# Shaping a minibinder against a Rieske domain

A tryptophan, set in a loop beside a proline, is the most distinctive residue of this site on the Rieske 2Fe-2S domain-containing protein from a SAR202 cluster bacterium. Nearby strands and short helices contribute a mixture of charged, polar and nonpolar side chains. The binder is a helical miniprotein of 88 residues.

Target sequence: MADEFIRVANEADLPPGEVMRAEAHGNELCLANIDGTVYVISNECPHASWPLDSGYLDGEEIVCPGHNMAFNIPNYVKVSPYDPGMKLYPVKVEDGGIWVGEG

Starting binder: SKEEAKKLLLEILEDNIKKGISKEKVDKLADEIVEEMIEEQKEYMYKKGNLISTGDLNRIIRKKGLTVSPDKNKKLHELNILLYQIVQ

Predicted structure:
Amino acid sequence: MADEFIRVANEADLPPGEVMRAEAHGNELCLANIDGTVYVISNECPHASWPLDSGYLDGEEIVCPGHNMAFNIPNYVKVSPYDPGMKLYPVKVEDGGIWVGEG
Amino acid sequence: SKEEAKKLLLEILEDNIKKGISKEKVDKLADEIVEEMIEEQKEYMYKKGNLISTGDLNRIIRKKGLTVSPDKNKKLHELNILLYQIVQ
């Protein structure tokens, strides 16, 4: 069954190498454009509570502003035994927009 | 300081000069950009007490017709922290 997708942003507002904050499905999310591919993750730093959209992309990794820890978005590695892992939300780019599913 | 923020921003914008935008124009736009970034951080600090999005910094730069390459992302983040400190 297809996920329920909602439009959260304009494609033009998220060029390659940038991140931005969005909200969908009751969650605060971080959108990341890595070399033309848009990823959608929780905006909450896996290590601490810092907002990831105030961090930056270094290749495939997002660097959190709190402790400058880097997290690989497509190939995430848990930072502790208590880390539930990184949820990648379903995303599609359509009609000039970035659409996010519930997952 | 505001002077340090402009210095960092000019480093972030250096590739625009290679693309043919005059150094004088980039310098003038940098003054305007720093002012706008400080104002955005002030408003966000008042409302949320936190760093603004790095996406907002990029948006302010793009509004002036300038670009930021991804290899400058670390310096852009350093600028964000400095702006936060200026406003605190």
């Amino acid at each position: 069954m297809a996920d329920e997708f909602i439009r959260v942003a304009n494609e033009a507002d998220l060029p390659p190498g940038e991140v931005m904050r969005a909200e969908a499905h009751g969650n605060e999310l971080c959108l990341a454009n890595i070399d033309g591919t848009v990823y959608v993750i929780s905006n909450e730093c896996p290590h601490a509570s810092w907002p990831l959209d105030s961090g930056y992309l270094d290749g495939e990794e997002i660097v959190c502003p709190g402790h400058n820890m880097a997290f690989n978005i497509p190939n995430y590695v848990k930072v502790s035994p208590y880390d539930p892992g990184m949820k990648l939300y379903p995303v599609k780019v359509e009609d000039g927009g970035i659409w996010v599913g519930e997952g | 300081s505001k002077e340090e923020a402009k210095k960092l921003l000019l480093e972030i914008l250096e590739d625009n000069i290679k693309k043919g935008i005059s150094k004088e124009k980039v310098d003038k736009l940098a003054d305007e950009i720093v002012e706008e970034m400080i104002e955005e951080q002030k408003e966000y600090m008042y409302k949320k007490g936190n760093l603004i999005s790095t996406g907002d910094l990029n948006r302010i730069i793009r509004k002036k017709g300038l670009t930021v390459s991804p290899d400058k992302n670390k310096k852009l983040h350093e600028l964000n922290i400095l702006l936060y400190q200026i406003v605190q």

All structures and outcomes here are computed rather than measured, and real binding may differ. Each variant applies several edits to the current lead, initially the starting binder, and is compared with it. Edits always refer to the binder.

## 1. N58L and H77Q

With N58L and H77Q, predicted binding is reduced. In the current lead, binder Asn58 rests against target Glu18, while His77 hydrogen-bonds to the backbone of target Ser54 and touches Tyr56 and Pro65. The variant has no reliable placement, so its contacts are unknown. Leucine may be a poor neighbour for an acid, and glutamine lacks histidine's flat ring.

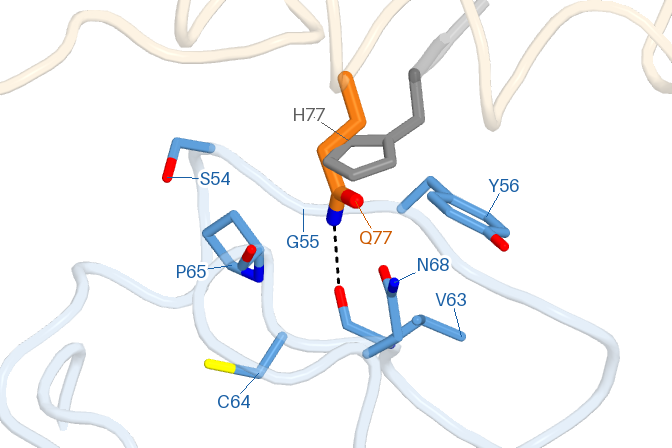
H77Q near target Ser54, Tyr56 and Pro65, with the old side chain gray, the new one orange and target residues blue. These views use one predicted model apiece and draw its polar contacts as dashes; a bond that most other predictions lack is treated as absent in the text.

## 2. R62F and K74Y

The R62F and K74Y variant underperforms badly in silico, and its position on the target is uncertain. Binder Arg62, in helix 3, lies against target Pro15 and forms a salt bridge with Glu18. Binder Lys74, in helix 4, leans on target Tyr56. Aromatic rings could supply nonpolar contact, but neither carries a positive charge.

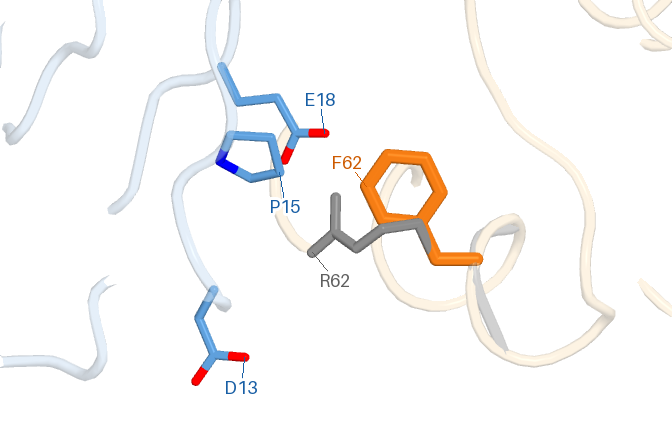
R62F, laid onto the earlier pose, with target Asp13, Pro15 and Glu18.

## 3. Y44F, L51I and P70K

Together, Y44F, L51I and P70K are predicted to bind worse. Without its hydroxyl, binder residue 44 trades a hydrogen bond to target Arg21 for packing against it. The backbone of binder residue 51 switches its hydrogen bond from target Ser54 to Arg21, and binder Ile52 loses its own bond to Ser54. Binder Lys70 pairs with target Asp35, where proline touched Gly17. These mixed changes single out no cause.

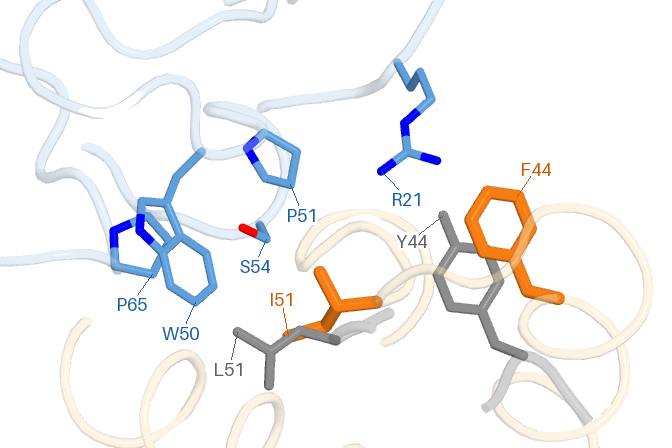
L51I and Y44F with target Arg21, Trp50, Pro51 and Ser54.

## 4. Y44Q, N50A and R62M

Computed binding falls sharply with Y44Q, N50A and R62M, and no dependable pose emerges. Binder Asn50 only grazes target Trp50 and Pro51, so the other edits seem more consequential. Glutamine removes the ring beside target Arg21, and methionine, although long and flexible, cannot form a salt bridge with target Glu18.

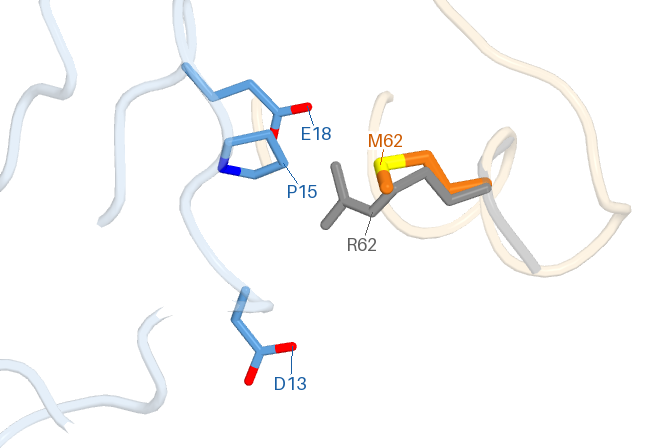
R62M, superimposed on the earlier pose, with target Asp13, Pro15 and Glu18.

## 5. E32K, Y44F and H77T

The variant carrying E32K, Y44F and H77T outperforms the starting binder in silico and becomes the current lead. Binder Phe44 again rests on target Arg21, an arrangement that suits a ring and a flat guanidinium group. The smaller Thr77 sits against target Gly55 and Tyr56, giving up histidine's contacts with Ser54 and Pro65. Binder residue 32 stays clear of the target.

Elsewhere, binder Lys48 gains a salt bridge with target Glu23, and Leu51 reaches target Trp50 and hydrogen-bonds through its backbone to Arg21. Hydrogen bonds from the binder's loop to target Ser54 and the Asp53 side chain disappear. Y44F has now accompanied both a loss and a gain, so its companions evidently matter.

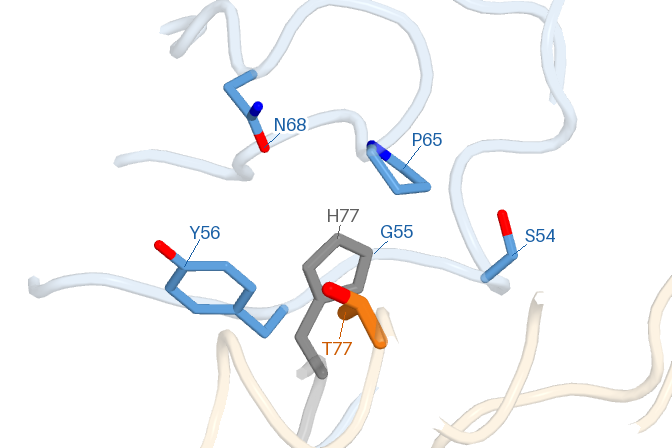
H77T with target Ser54, Gly55, Tyr56 and Pro65.

## 6. K48P, G55A and R62A

K48P, G55A and R62A make the modelled interface deteriorate severely, leaving the pose unresolved. The edits remove the charges that pair with target Glu23 and Glu18, and proline may disturb helix 2. Binder Gly55 makes a backbone-to-backbone hydrogen bond with target Val19, an approach so close that even a methyl group might obstruct it.

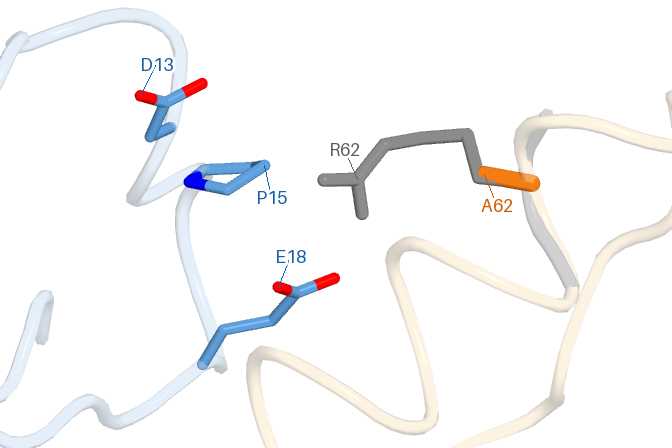
R62A, placed on the earlier pose, with target Asp13, Pro15 and Glu18.

## 7. N73S and K74D

Predicted binding is greatly reduced by N73S and K74D, and the binder cannot be placed with confidence. Both original residues lie against target Tyr56. Their shorter replacements probably cover less of its ring, and aspartate brings negative charge to an already acidic target.

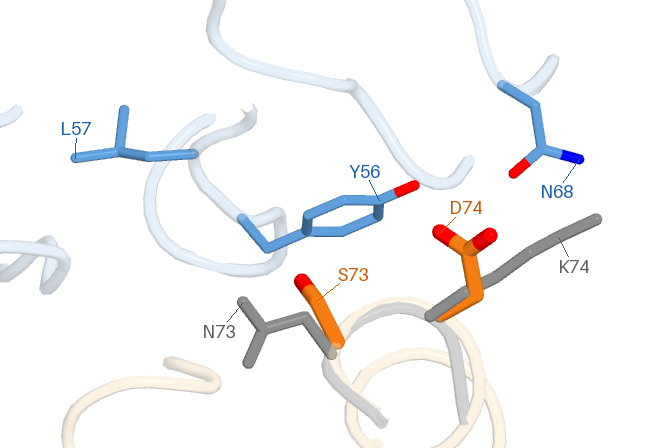
N73S and K74D, laid onto the earlier pose, with target Tyr56, Leu57 and Asn68.

## 8. F44L and L51I

Computed binding goes down with F44L and L51I. Binder Leu44 scarcely reaches target Arg21, whereas Ile51 keeps leucine's contacts with target Arg21, Trp50 and Ser54. Binder Asn80 gains a hydrogen bond to the backbone of target Ser54, while Ser53 loses one to target Val19. The missing ring is a plausible cause, though it is not tested alone.

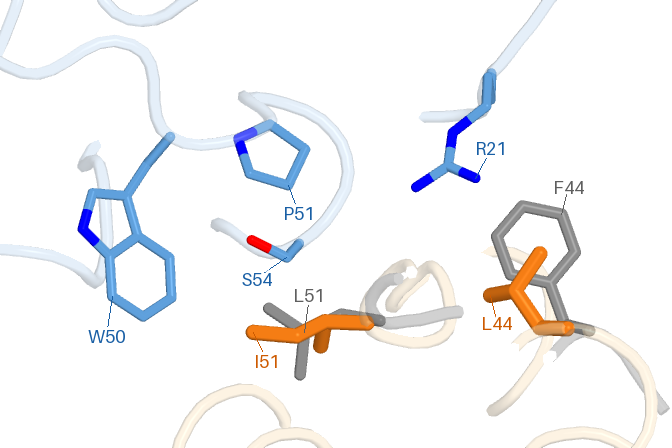
L51I and F44L with target Arg21, Trp50, Pro51 and Ser54.

## 9. T77D and N80V

The T77D and N80V variant is predicted to bind far worse, with no trustworthy pose. Binder Asn80 only brushes target Ser54, but Thr77 fits against target Gly55 and Tyr56. Aspartate there would press a charge against an uncharged surface, which is probably costly.

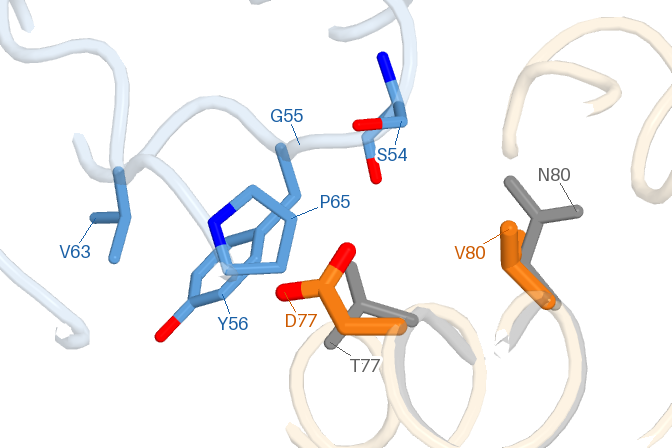
T77D and N80V, overlaid on the earlier pose, with target Ser54, Gly55 and Tyr56.

## 10. L51I and N58H

The modelled interface improves with L51I and N58H, and both are carried forward. Binder Ile51 retains the backbone bond to target Arg21 and the packing against Trp50 and Ser54. Binder His58, like asparagine, lies against target Glu18. Its ring may offer a broader polar surface, but the unchanged contacts do not explain the gain.

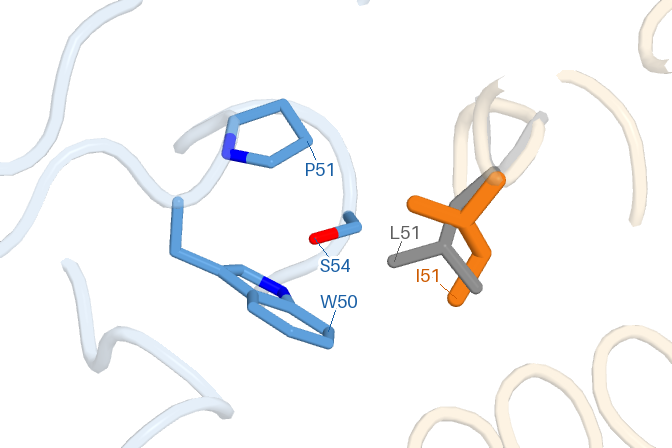
L51I with target Trp50, Pro51 and Ser54.

## 11. F44K, T54P and T77F

Combining F44K, T54P and T77F gives a variant that underperforms in silico. The pose shifts, and binder Lys44 makes no lasting contact. Binder Thr54 hydrogen-bonds to the backbone of target Asp53 and Gly55; proline, lacking both a hydroxyl and an amide hydrogen, merely touches target Ser54.

Binder Phe77 exchanges target Gly55 for Pro65 while keeping Tyr56, and Asn73 gains bonds to the backbone of target Gly17 and Leu57. These apparently fail to compensate, especially as binder Ile51 lets go of target Arg21 and Ser54, and binder Ser53 of target Val19.

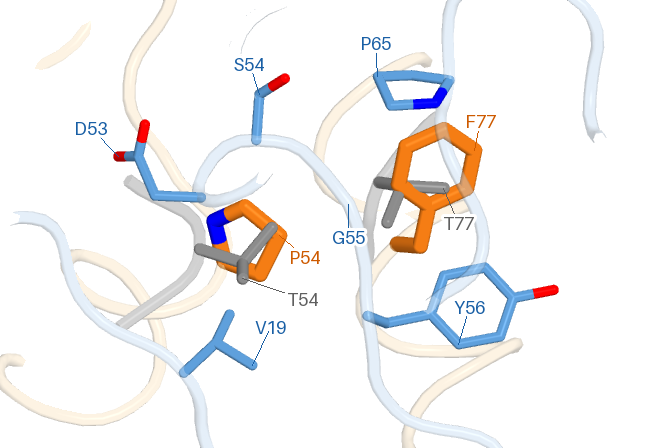
T54P and T77F with target Asp53, Ser54, Gly55, Tyr56 and Pro65.

## 12. F44Y, K48M and R62I

F44Y, K48M and R62I lower computed binding steeply, and the placement becomes uncertain. Tyrosine keeps a ring at binder position 44, and Lys48 by now hardly meets target Glu23. Suspicion therefore falls on Ile62, which is short, branched and unable to pair with target Glu18.

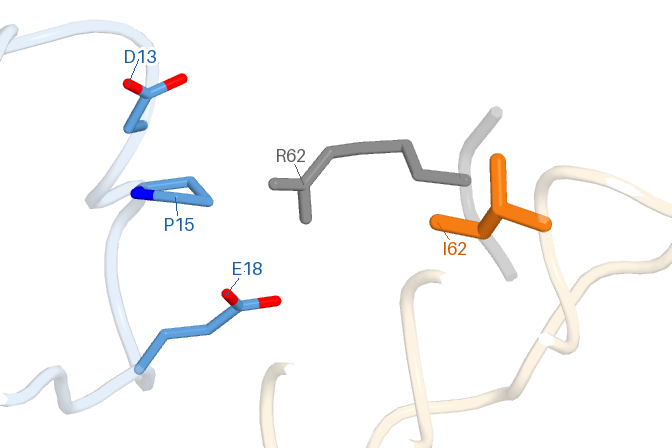
R62I with target Asp13, Pro15 and Glu18.

## 13. S1G and I81L

Predicted binding is improved by S1G and I81L, making this variant the current lead. Binder residue 1 has no steady contact before or after. In helix 4, Ile81 only skims target Pro65, whereas Leu81 settles against target Trp50. Leucine branches farther from the backbone, which may help it reach the indole ring, making it the likelier contributor.

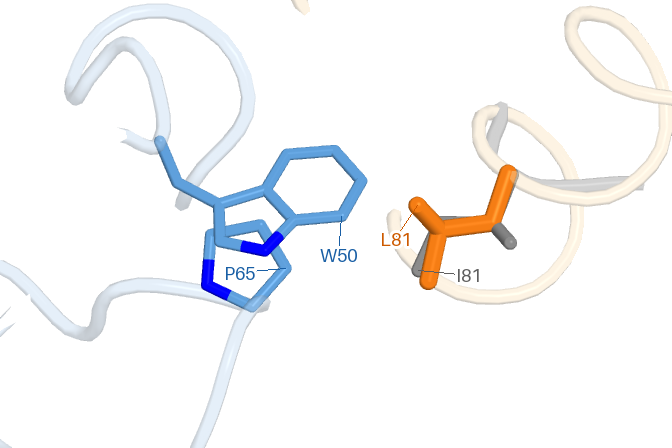
I81L with target Trp50 and Pro65.

## 14. G55D, R62D and L81V

With G55D, R62D and L81V, the modelled interface deteriorates drastically and no pose is convincing. Binder Asp55 adds bulk at the backbone contact with target Val19, Asp62 would repel target Glu18, and Val81 may be too short to reach target Trp50. Any of these could contribute.

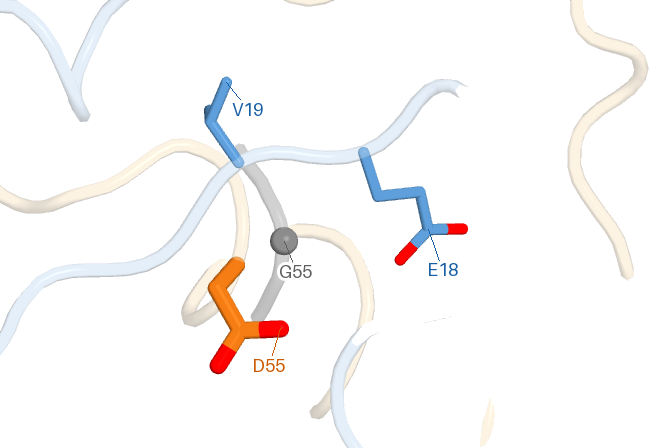
G55D with target Glu18 and Val19.

## 15. F44K and I51F

The F44K and I51F variant is predicted to bind much worse. Binder Lys44 puts a positive charge close to target Arg21, replacing ring packing with likely repulsion. Binder Phe51 still touches target Trp50, Pro51 and Ser54, but loses the backbone bond to Arg21. Both interactions with that arginine are thus gone.

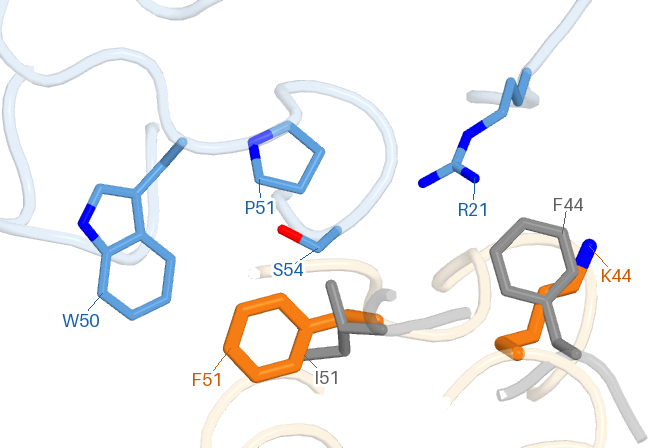
I51F and F44K with target Arg21, Trp50, Pro51 and Ser54.

## 16. F44M and K74E

Computed binding drops heavily with F44M and K74E, leaving the binder without a credible placement. Methionine offers target Arg21 no aromatic face. Glutamate shortens the side chain beside target Tyr56 and reverses its charge, which may suit the ring less well than lysine does.

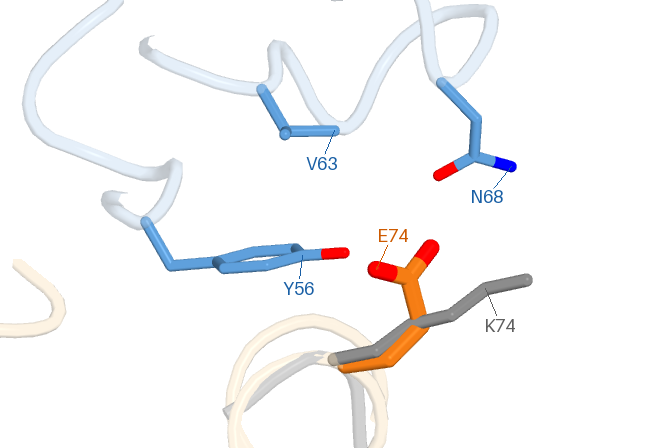
K74E, laid onto the earlier pose, with target Tyr56, Val63 and Asn68.

## 17. K48A, P70K and N73R

The variant with K48A, P70K and N73R outperforms the current lead in silico and replaces it. Binder positions 48 and 70 have no persistent target contact in either design. Where Asn73 touches only target Tyr56, the longer Arg73 spans Gly17 and Tyr56 and hydrogen-bonds to the backbone of Leu57. This reach plausibly explains the gain, although the other edits could act indirectly.

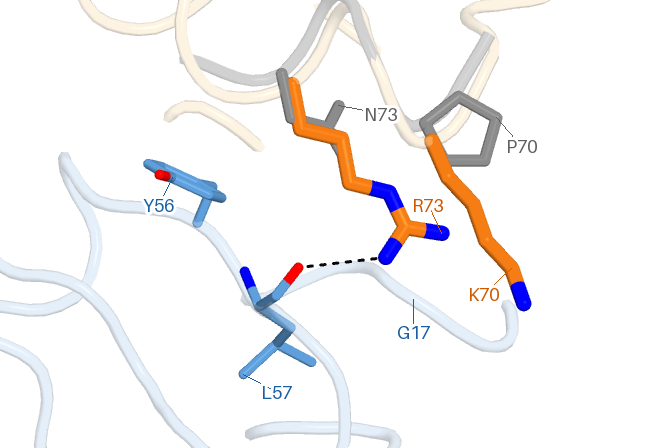
N73R and P70K with target Gly17, Tyr56 and Leu57.

## 18. F44M, R62K and K74Q

Predicted binding is strongly reduced by F44M, R62K and K74Q. The binder adopts a different pose, in which Met44 is disengaged from target Arg21. Binder Lys62 keeps the salt bridge to target Glu18 and bonds to the Gly17 backbone, but leaves Pro15. Binder Gln74 abandons target Tyr56 for a hydrogen bond to Asn68. Preserving the salt bridge is apparently insufficient when these packing contacts are lost.

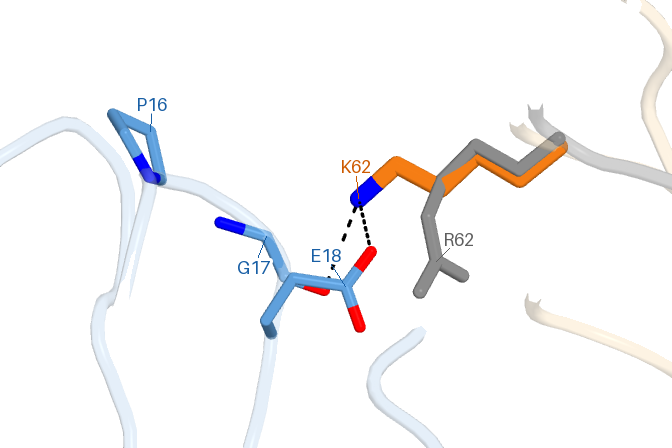
R62K with target Pro16, Gly17 and Glu18, the old binder laid onto the new pose.

## What this target asks of a binder

Variant 17 is the best overall. It has a confidently modelled interface and is predicted to bind far better than the starting binder, carrying S1G, E32K, Y44F, K48A, L51I, N58H, P70K, N73R, H77T and I81L.

Final binder: GKEEAKKLLLEILEDNIKKGISKEKVDKLADKIVEEMIEEQKEFMYKAGNIISTGDLHRIIRKKGLTVSKDKRKKLTELNLLLYQIVQ

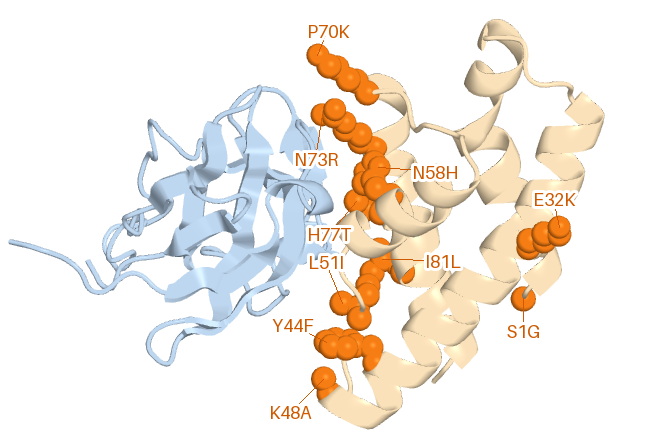
The final complex, with the target pale blue, the binder pale orange and side chains that differ from the start as orange spheres.

Because no edit is tested alone, these preferences are inferences. At the centre, the predictions favor a close fit to the target's backbone: binder Ser53 bonds to target Val19 and Asp53, Thr54 to target Asp53 and Gly55, and binder Gly55 to target Val19.

Around this core, they favor an aromatic ring at binder position 44 against target Arg21, and aliphatic side chains at 51 and 81 against target Trp50. Binder His58 and Arg62 suit target Glu18, with the arginine also covering Pro15. Target Tyr56 is best served by long, basic residues at binder positions 73 and 74 and a small, neutral threonine at 77.

Every variant replacing binder Arg62, Lys74 or Gly55 fares far worse in the predictions. They also argue against lysine at 44, phenylalanine at 51, proline at 54, and acidic residues at 74 or 77.